Reading the interface between a minibinder and a sigma factor

The surface this binder covers is mostly helical, with aromatic and aliphatic side chains lying among polar and charged ones. It belongs to a sigma-70 family RNA polymerase sigma factor from Prevotellamassilia. All structures and binding outcomes here are predictions, with no measurements behind them.

Target sequence: MTHAEFEHTIPHLRPLMVRVGLDFFGNAEDAEDVAQDSLIRLWTYCEKLNAQRNLEALAVMVAKNVCVERYHKLGQIPTSPLEESLAPCTTEADAPLLAQEAMQRINHAMRQLSPREQSLFKARHIDDKSVDEIAAEAHLPKPSVKSMISMAKAKLKRLIDNEK

Starting binder, 74 residues: SLETLEKFLKDSVETYGNLAKKLTNFDEEDYFMAIELYGALQALISGPASEAIKEAARELAEEVEEMIEDYENQ

Predicted complex (target, then binder):
């Protein structure tokens, strides 16, 4: 699906991913971070996805993975049990505004990448160029292009983690 | 609590197994979903899961890895 089509899925997907984070960490701040990280991952490869096929299950899986990764970095057991009642709410009425805010955060993090990082990321994930095409145009080995794109994605993730 | 964490990780492996079963056409979308699934399983294996959960995750990770390698070697 296009990035524009992906934006239309965010009001539906984001509450699911916030819920995964709430179930795991028990507080809204961590749950919002989980959802934001998860949205960035899905946005990165959304052009390879079909909105009609297992998108909800994928979103839940990505959110669960983000929870485990964050737990690994913290070296700690989740701070609170499975308590649903105290999180600051995401509601159906709030979903469009929260989706817009999530998309603004993605765009802000993208602007903090270097021009080269943005160019390689855009070529791969927005312009739908193969790694072979990018390598040929840049006169670089395919493994080098894969590595630079992977590093750009990792930097994007660090920018979000560090600002929070 | 450790009990809550164990349940979350057990439910996660079940979810991952169900998703893996849906990778039937193994087109480009299935490939990207398999990459994410493999990463999730590896994080679980290297994390705080019980040995039973890790063993189930390793078995599923081997199946998913084979799907990925077959696609990449086309």
């Amino acid at each position: 699906m296009t990035h524009a089509e992906f934006e239309h899925t965010i009001p539906h997907l984001r509450p699911l991913m916030v819920r995964v984070g709430l179930d795991f960490f028990g507080n809204a701040e961590d749950a919002e971070d989980v959802a934001q990280d998860s949205l960035i991952r899905l946005w990165t490869y959304c052009e390879k996805l079909n909105a009609q096929r297992n998108l909800e299950a994928l979103a839940v899986m990505v959110a669960k993975n983000v929870c485990v990764e964050r737990y690994h970095k913290l070296g700690q057991i989740p701070t609170s049990p499975l308590e649903e009642s105290l999180a600051p709410c995401t509601t159906e009425a709030d979903a469009p505004l929260l989706a817009q805010e999530a998309m603004q955060r993605i765009n802000h993090a993208m602007r903090q990448l270097s021009p080269r990082e943005q160019s390689l990321f855009k070529a791969r994930h927005i312009d739908d160029k193969s790694v072979d095409e990018i390598a040929a145009e840049a006169h670089l080995p395919k493994p080098s292009v894969k590595s630079m794109i992977s590093m750009a994605k990792a930097k994007l993730k660090r920018l979000i983690d560090n600002e929070k | 609590s450790l009990e809550t964490l164990e349940k979350f990780l057990k439910d996660s492996v079940e979810t991952y197994g169900n998703l893996a079963k849906k990778l039937t056409n193994f087109d480009e979308e299935d490939y990207f979903m398999a990459i994410e699934l493999y990463g999730a399983l590896q994080a679980l294996i290297s994390g705080p899961a019980s040995e039973a959960i890790k063993e189930a995750a390793r078995e599923l990770a081997e199946e998913v890895e084979e799907m990925i390698e077959d696609y990449e070697n086309q």

Each variant is built on, and compared with, the best design so far, called the template. Mutations are always in the binder, and the partners they touch are the target's.

Variant 1. Glu36Lys reverses a charge in helix 2 that rests against target Tyr45 and Met61. After this mutation, the binder is predicted to bind far more loosely. No reliable pose emerges, perhaps because lysine suits neither these hydrophobic neighbors nor the positive charges on this face.

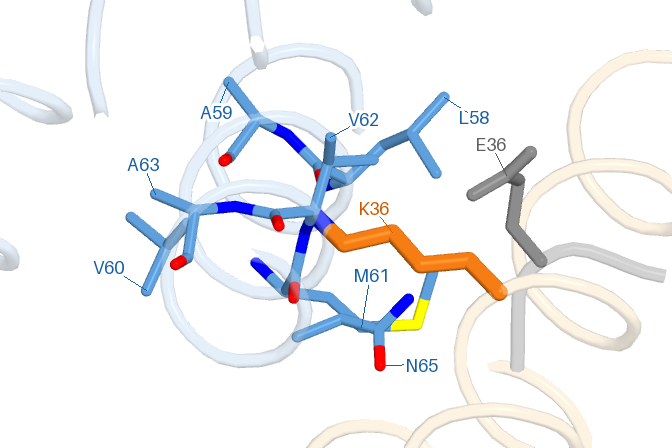
Glu36Lys overlaid on the template's pose near target Leu58, Met61 and Asn65, with the old side chain gray, the new one orange and target residues blue. Each close-up shows one of several predicted models, with close polar atoms joined by dashes; the description keeps to bonds found in a majority of the models.

Variant 2. Glu28Thr replaces a helix 2 glutamate that grazes target Lys48. Applied to the template, it disfavors predicted binding. The binder's placement becomes uncertain, and lost charge attraction may be the cause.

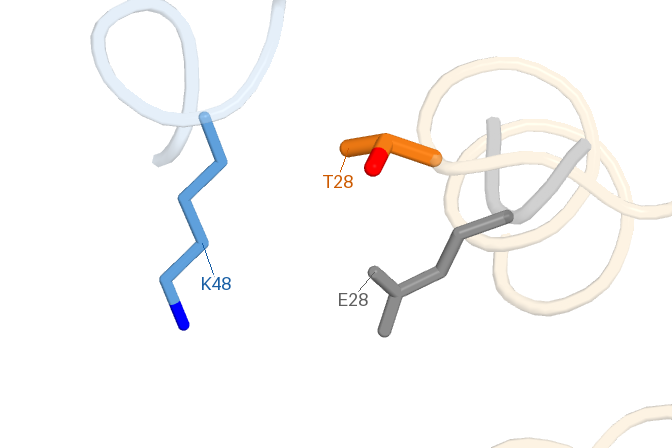
Glu28Thr beside target Lys48.

Variant 3. Lys22Glu changes a helix 1 residue lying against target Asn54. The binder bearing it is expected to stick about as well as the template. Glutamate only brushes target Arg53, suggesting that charge matters little here.

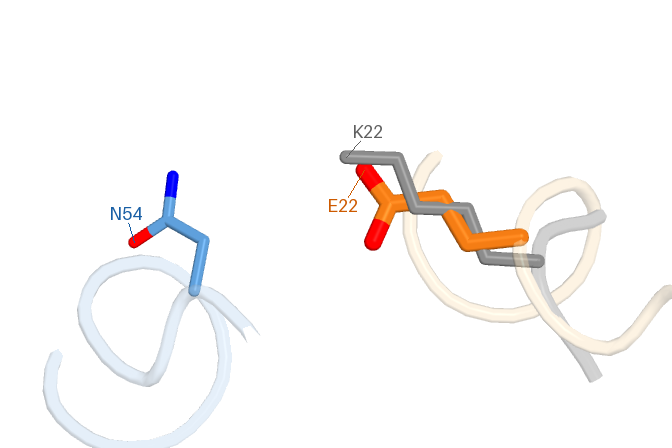
Lys22Glu beside target Asn54.

Variant 4. Ala43Thr enlarges a helix 2 residue that just reaches target Asn65, Val68 and His72. After this mutation, predicted binding is tighter, and the variant becomes the template. Threonine hydrogen-bonds to Asn65 and nestles against it and Val68. Its hydroxyl and methyl groups seem to match this half-polar, half-greasy spot.

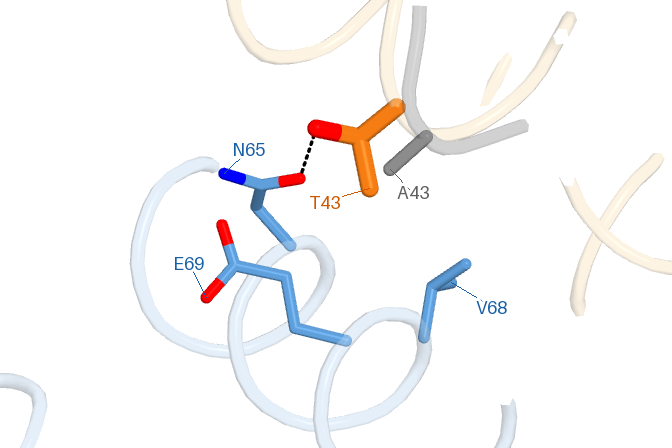
Ala43Thr with target Asn65, Val68 and Glu69.

Variant 5. Glu36Gln neutralizes the glutamate beside target Tyr45. It favors binding in the model and is carried forward. Glutamine only lightly touches target Tyr45, Leu58 and Met61. Since lysine fares poorly too, the likely benefit is having no charge beside a hydrophobic patch.

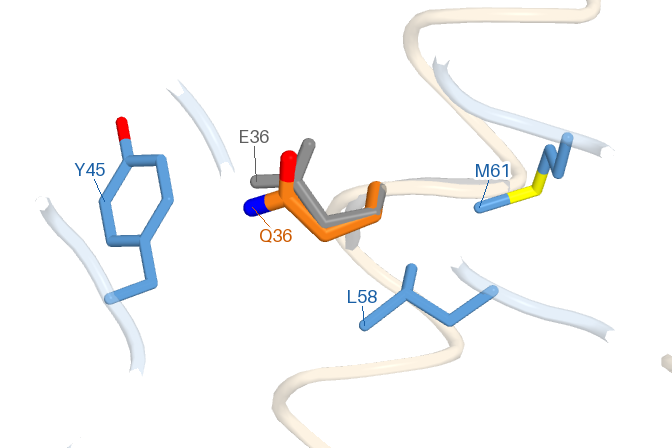
Glu36Gln with target Tyr45, Leu58 and Met61.

Variant 6. Asp27Phe replaces a loop aspartate that forms a salt bridge with target Arg53. This binder is predicted to stick far worse than the template. It has no dependable pose, plausibly because an uncharged ring cannot replace the ion pair.

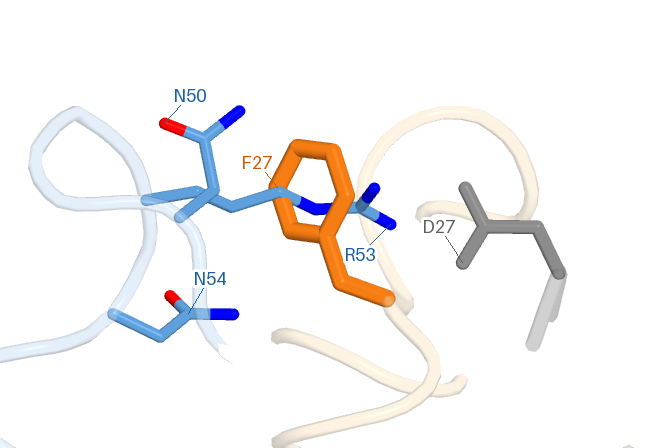
Asp27Phe overlaid on the template's pose near target Asn50, Arg53 and Asn54.

Variant 7. Phe8Lys/Phe32Gly removes a ring from each of helices 1 and 2. Binder Phe8 sits among target Val20, Phe24, Lys64 and Cys67, while binder Phe32 covers target Tyr45, Lys48 and Leu49. After both mutations, computed binding is far looser. No clear pose remains. Lost hydrophobic packing is the likely cause, and glycine may also weaken its helix.

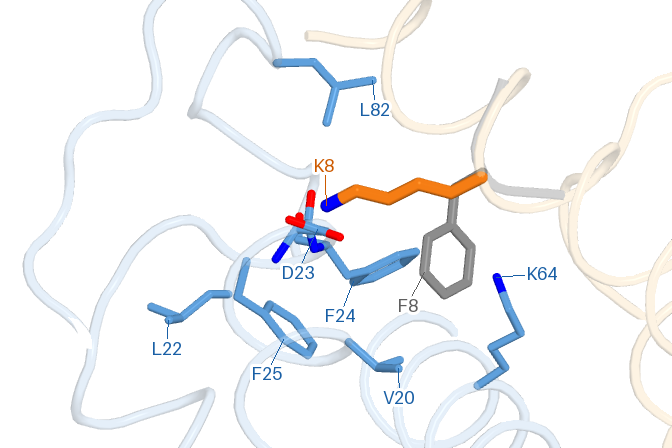
Phe8Lys overlaid on the template's pose near target Val20, Phe24 and Lys64.

Variant 8. Thr4Lys/Pro48Glu alters a helix 1 threonine that skims target Asp23 and a loop proline resting on target Tyr71. The pair strongly disfavors predicted binding. The pose is unresolved. Losing proline's fit against the aromatic ring could matter, but neither mutation is tested alone.

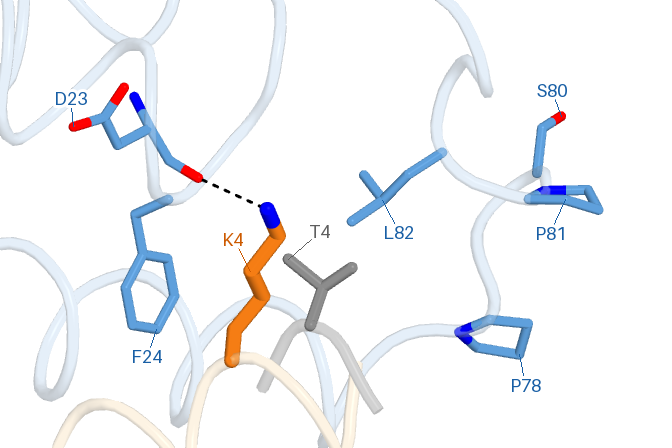
Thr4Lys with target Asp23, Phe24, Pro78 and Leu82.

Variant 9. Leu9Met/Met33Ile changes a helix 1 leucine that grazes target Val68 and a helix 2 methionine lying on target Leu58. The binder bearing both is predicted to stick far better, and it becomes the template. Met9 settles against Val68, Ile33 spans target Leu49 and Leu58, and binder Leu19 picks up target Ala57. A closer hydrophobic fit probably helps, though the credit cannot be divided.

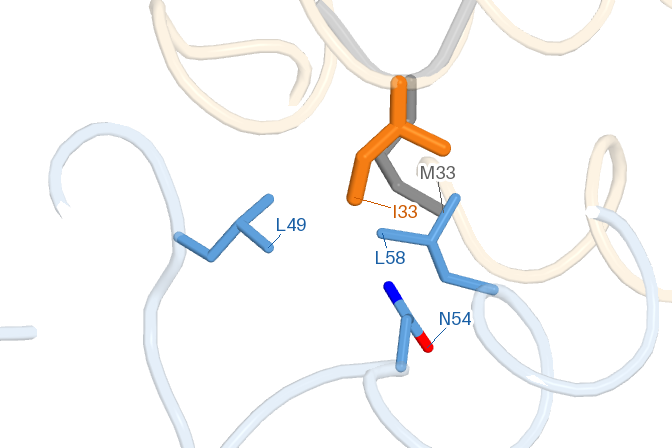
Met33Ile with target Leu49, Asn54 and Leu58.

Variant 10. Asp11Ile replaces a helix 1 aspartate in slight contact with target Lys64. After this mutation, the binder is expected to bind more loosely. Isoleucine still brushes that lysine, and binder Ser12 even gains a hydrogen bond to it. The contacts do not explain the decline, though lost charge attraction might.

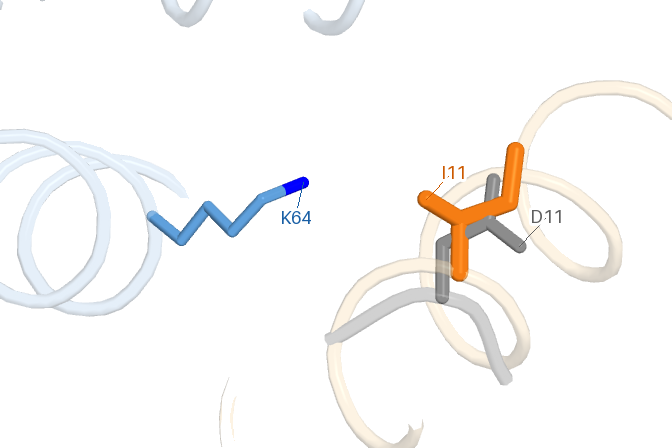
Asp11Ile beside target Lys64.

Variant 11. Thr43Asn/Leu44Trp changes neighbors in helix 2: the threonine bonded to target Asn65 and a leucine just touching target Val68. Together they strongly disfavor modelled binding. Tryptophan leans on Val68, while Asn43 gives up Asn65 and makes a backbone hydrogen bond with target His72. Binder Leu19 and Ala40 also lose contacts, so the added bulk may displace the binder.

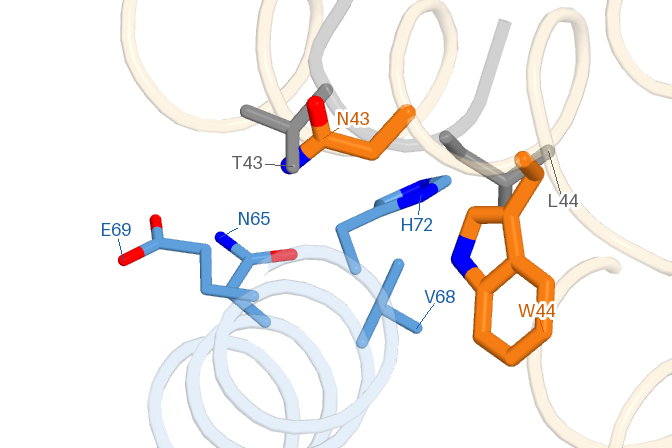
Thr43Asn/Leu44Trp with target Asn65, Val68, Glu69 and His72.

Variant 12. Phe8Lys, alone this time, replaces the ring among target Val20, Phe24, Lys64 and Cys67. This binder is predicted to stick far worse than the template. It finds no convincing pose even with binder Phe32 intact, probably because a charge is costly in this largely hydrophobic pocket.

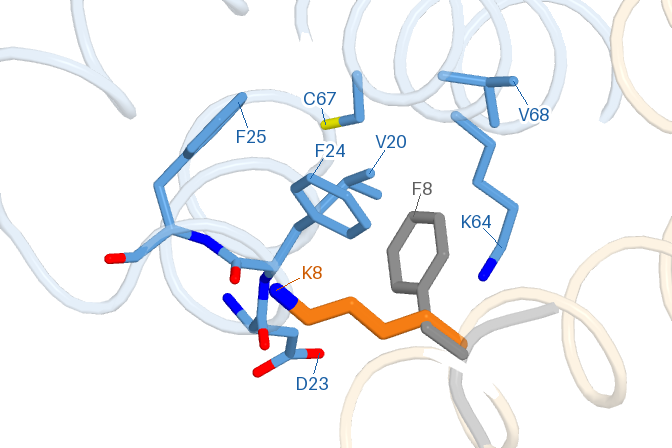
Phe8Lys overlaid on the template's pose near target Val20, Phe24, Lys64 and Cys67.

Variant 13. Ala40Gln lengthens a helix 2 side chain tucked against target Met61 and Asn65. After this mutation, predicted binding is much looser. Glutamine keeps both partners, but binder Thr43 loses its hydrogen bond to Asn65, and binder Tyr16 and Lys22 lose contacts too. The longer side chain may wedge the surfaces apart.

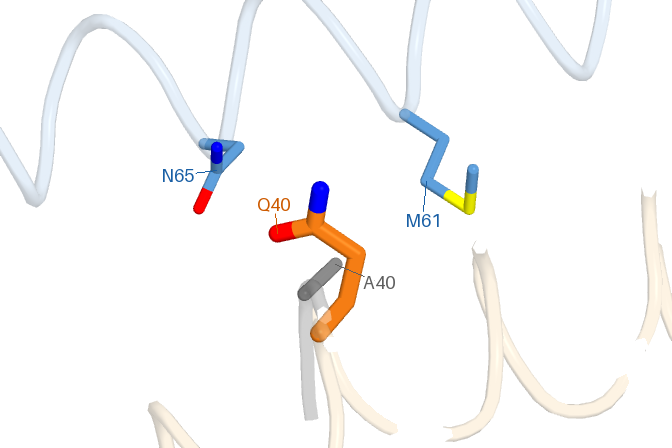
Ala40Gln with target Met61 and Asn65.

Variant 14. Leu23Lys replaces a loop leucine that scarcely reaches target Asn54. It strongly disfavors computed binding. No trustworthy pose results, which so slight a contact cannot explain. The leucine may instead support the binder's own fold.

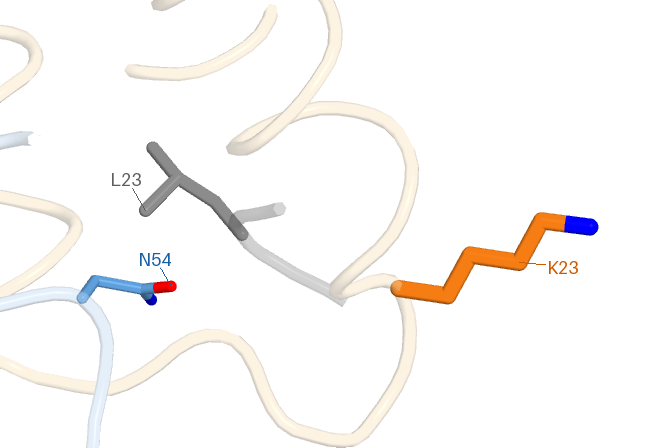
Leu23Lys overlaid on the template's pose near target Asn54.

Variant 15. Gly47Leu adds a side chain to a loop position that grazes target His72. The binder bearing it is expected to stick about as well as the template, which stays unchanged. Leucine meets target Val68 and Tyr71, but binder Phe8 slips off target Val20 and Cys67, and binder Met9 leaves Val68. Gains and losses appear to cancel.

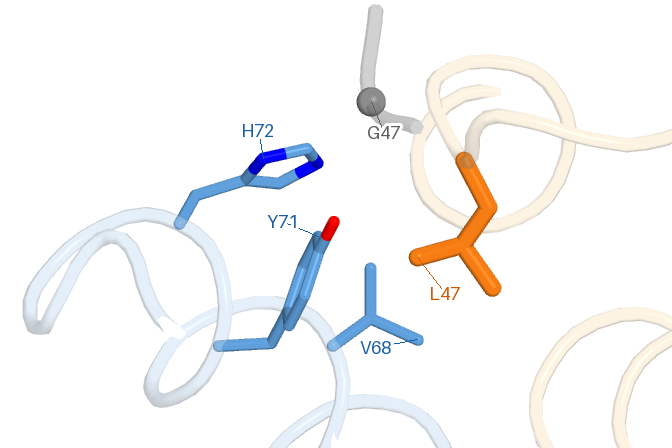
Gly47Leu with target Val68, Tyr71 and His72.

Variant 16. Phe8Met/Ala40Lys replaces the ring beside target Phe24 and the alanine against target Met61 and Asn65. After both mutations, the binder is predicted to bind far more loosely. Its placement is uncertain. Lysine may crowd position 40, as glutamine seems to, and methionine may fill the ring's pocket poorly.

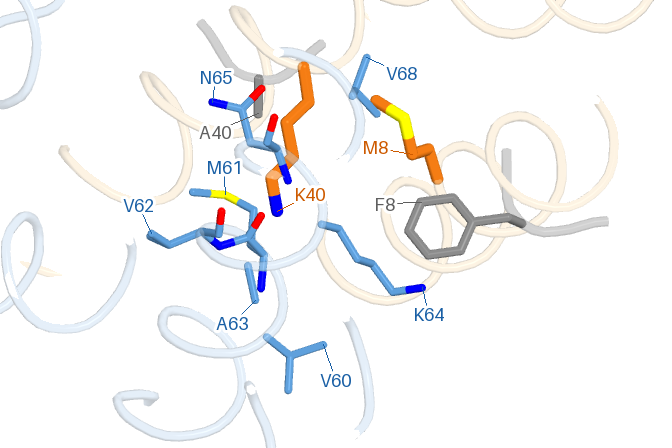
Phe8Met/Ala40Lys overlaid on the template's pose near target Met61, Lys64, Asn65 and Val68.

Variant 17. Phe8Ile/Gly47Leu changes the same ring along with the glycine near target His72. The pair strongly disfavors predicted binding. Leu47 reaches target Val68, Tyr71 and His72, but Ile8 retains only target Phe24. Since Gly47Leu alone is neutral, the underfilled pocket is the likelier cause.

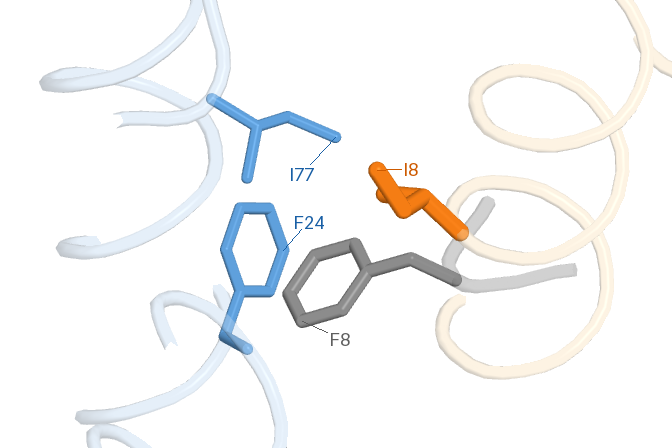
Phe8Ile near target Phe24 and Ile77, with the template overlaid on the variant's pose.

Variant 18. Phe8Val puts a small branched side chain where the ring meets target Val20, Phe24, Lys64 and Cys67. This binder is predicted to stick worse than the template. Valine holds only Phe24, and binder Leu5 and Leu37 lose their contacts with target Phe24 and Met61, respectively. Hydrophobicity without the ring's reach seems insufficient.

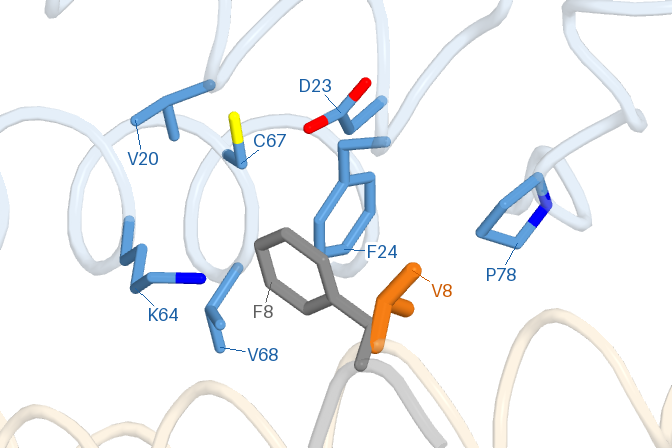
Phe8Val with target Val20, Phe24, Lys64 and Cys67.

The best design overall carries Leu9Met/Met33Ile/Glu36Gln/Ala43Thr. Its interface is confidently modelled, and it is predicted to bind far better than the starting binder.

Final sequence: SLETLEKFMKDSVETYGNLAKKLTNFDEEDYFIAIQLYGALQTLISGPASEAIKEAARELAEEVEEMIEDYENQ

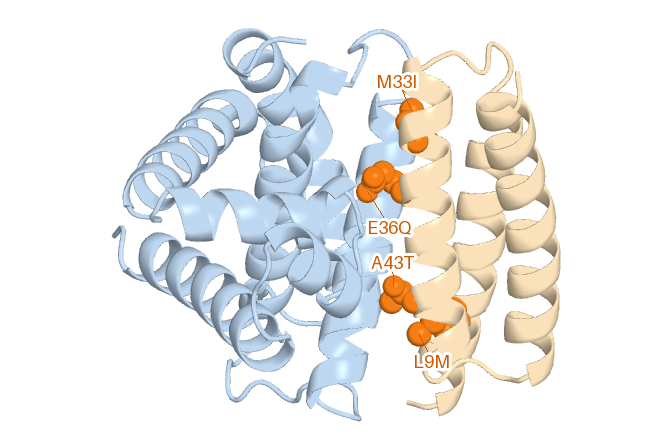
The final complex, with the target pale blue, the binder pale orange and side chains that differ from the start as orange spheres.

What does this target want from a binder? The predictions favor phenylalanine at binder position 8, filling the pocket formed by target Val20, Phe24, Lys64 and Cys67. They also favor binder Met9 and Ile33, tested only together, against target Val68 and the Leu49 and Leu58 patch. Binder Tyr16, Leu19 and Leu37 surround target Met61 in the model, although none is varied here.

Along helix 2, the predictions favor neutral glutamine at 36, small alanine at 40, and threonine at 43 to hydrogen-bond with target Asn65. Acidic residues are preferred near the target's positive charges, especially binder Asp27 at target Arg53, and also binder Asp11 and Glu28 near target Lys64 and Lys48.

The same predictions argue against shrinking or charging position 8, charging 36, enlarging 40, or putting lysine at 23. Added contacts, as at position 47, bring no predicted gain when they come at the expense of existing ones.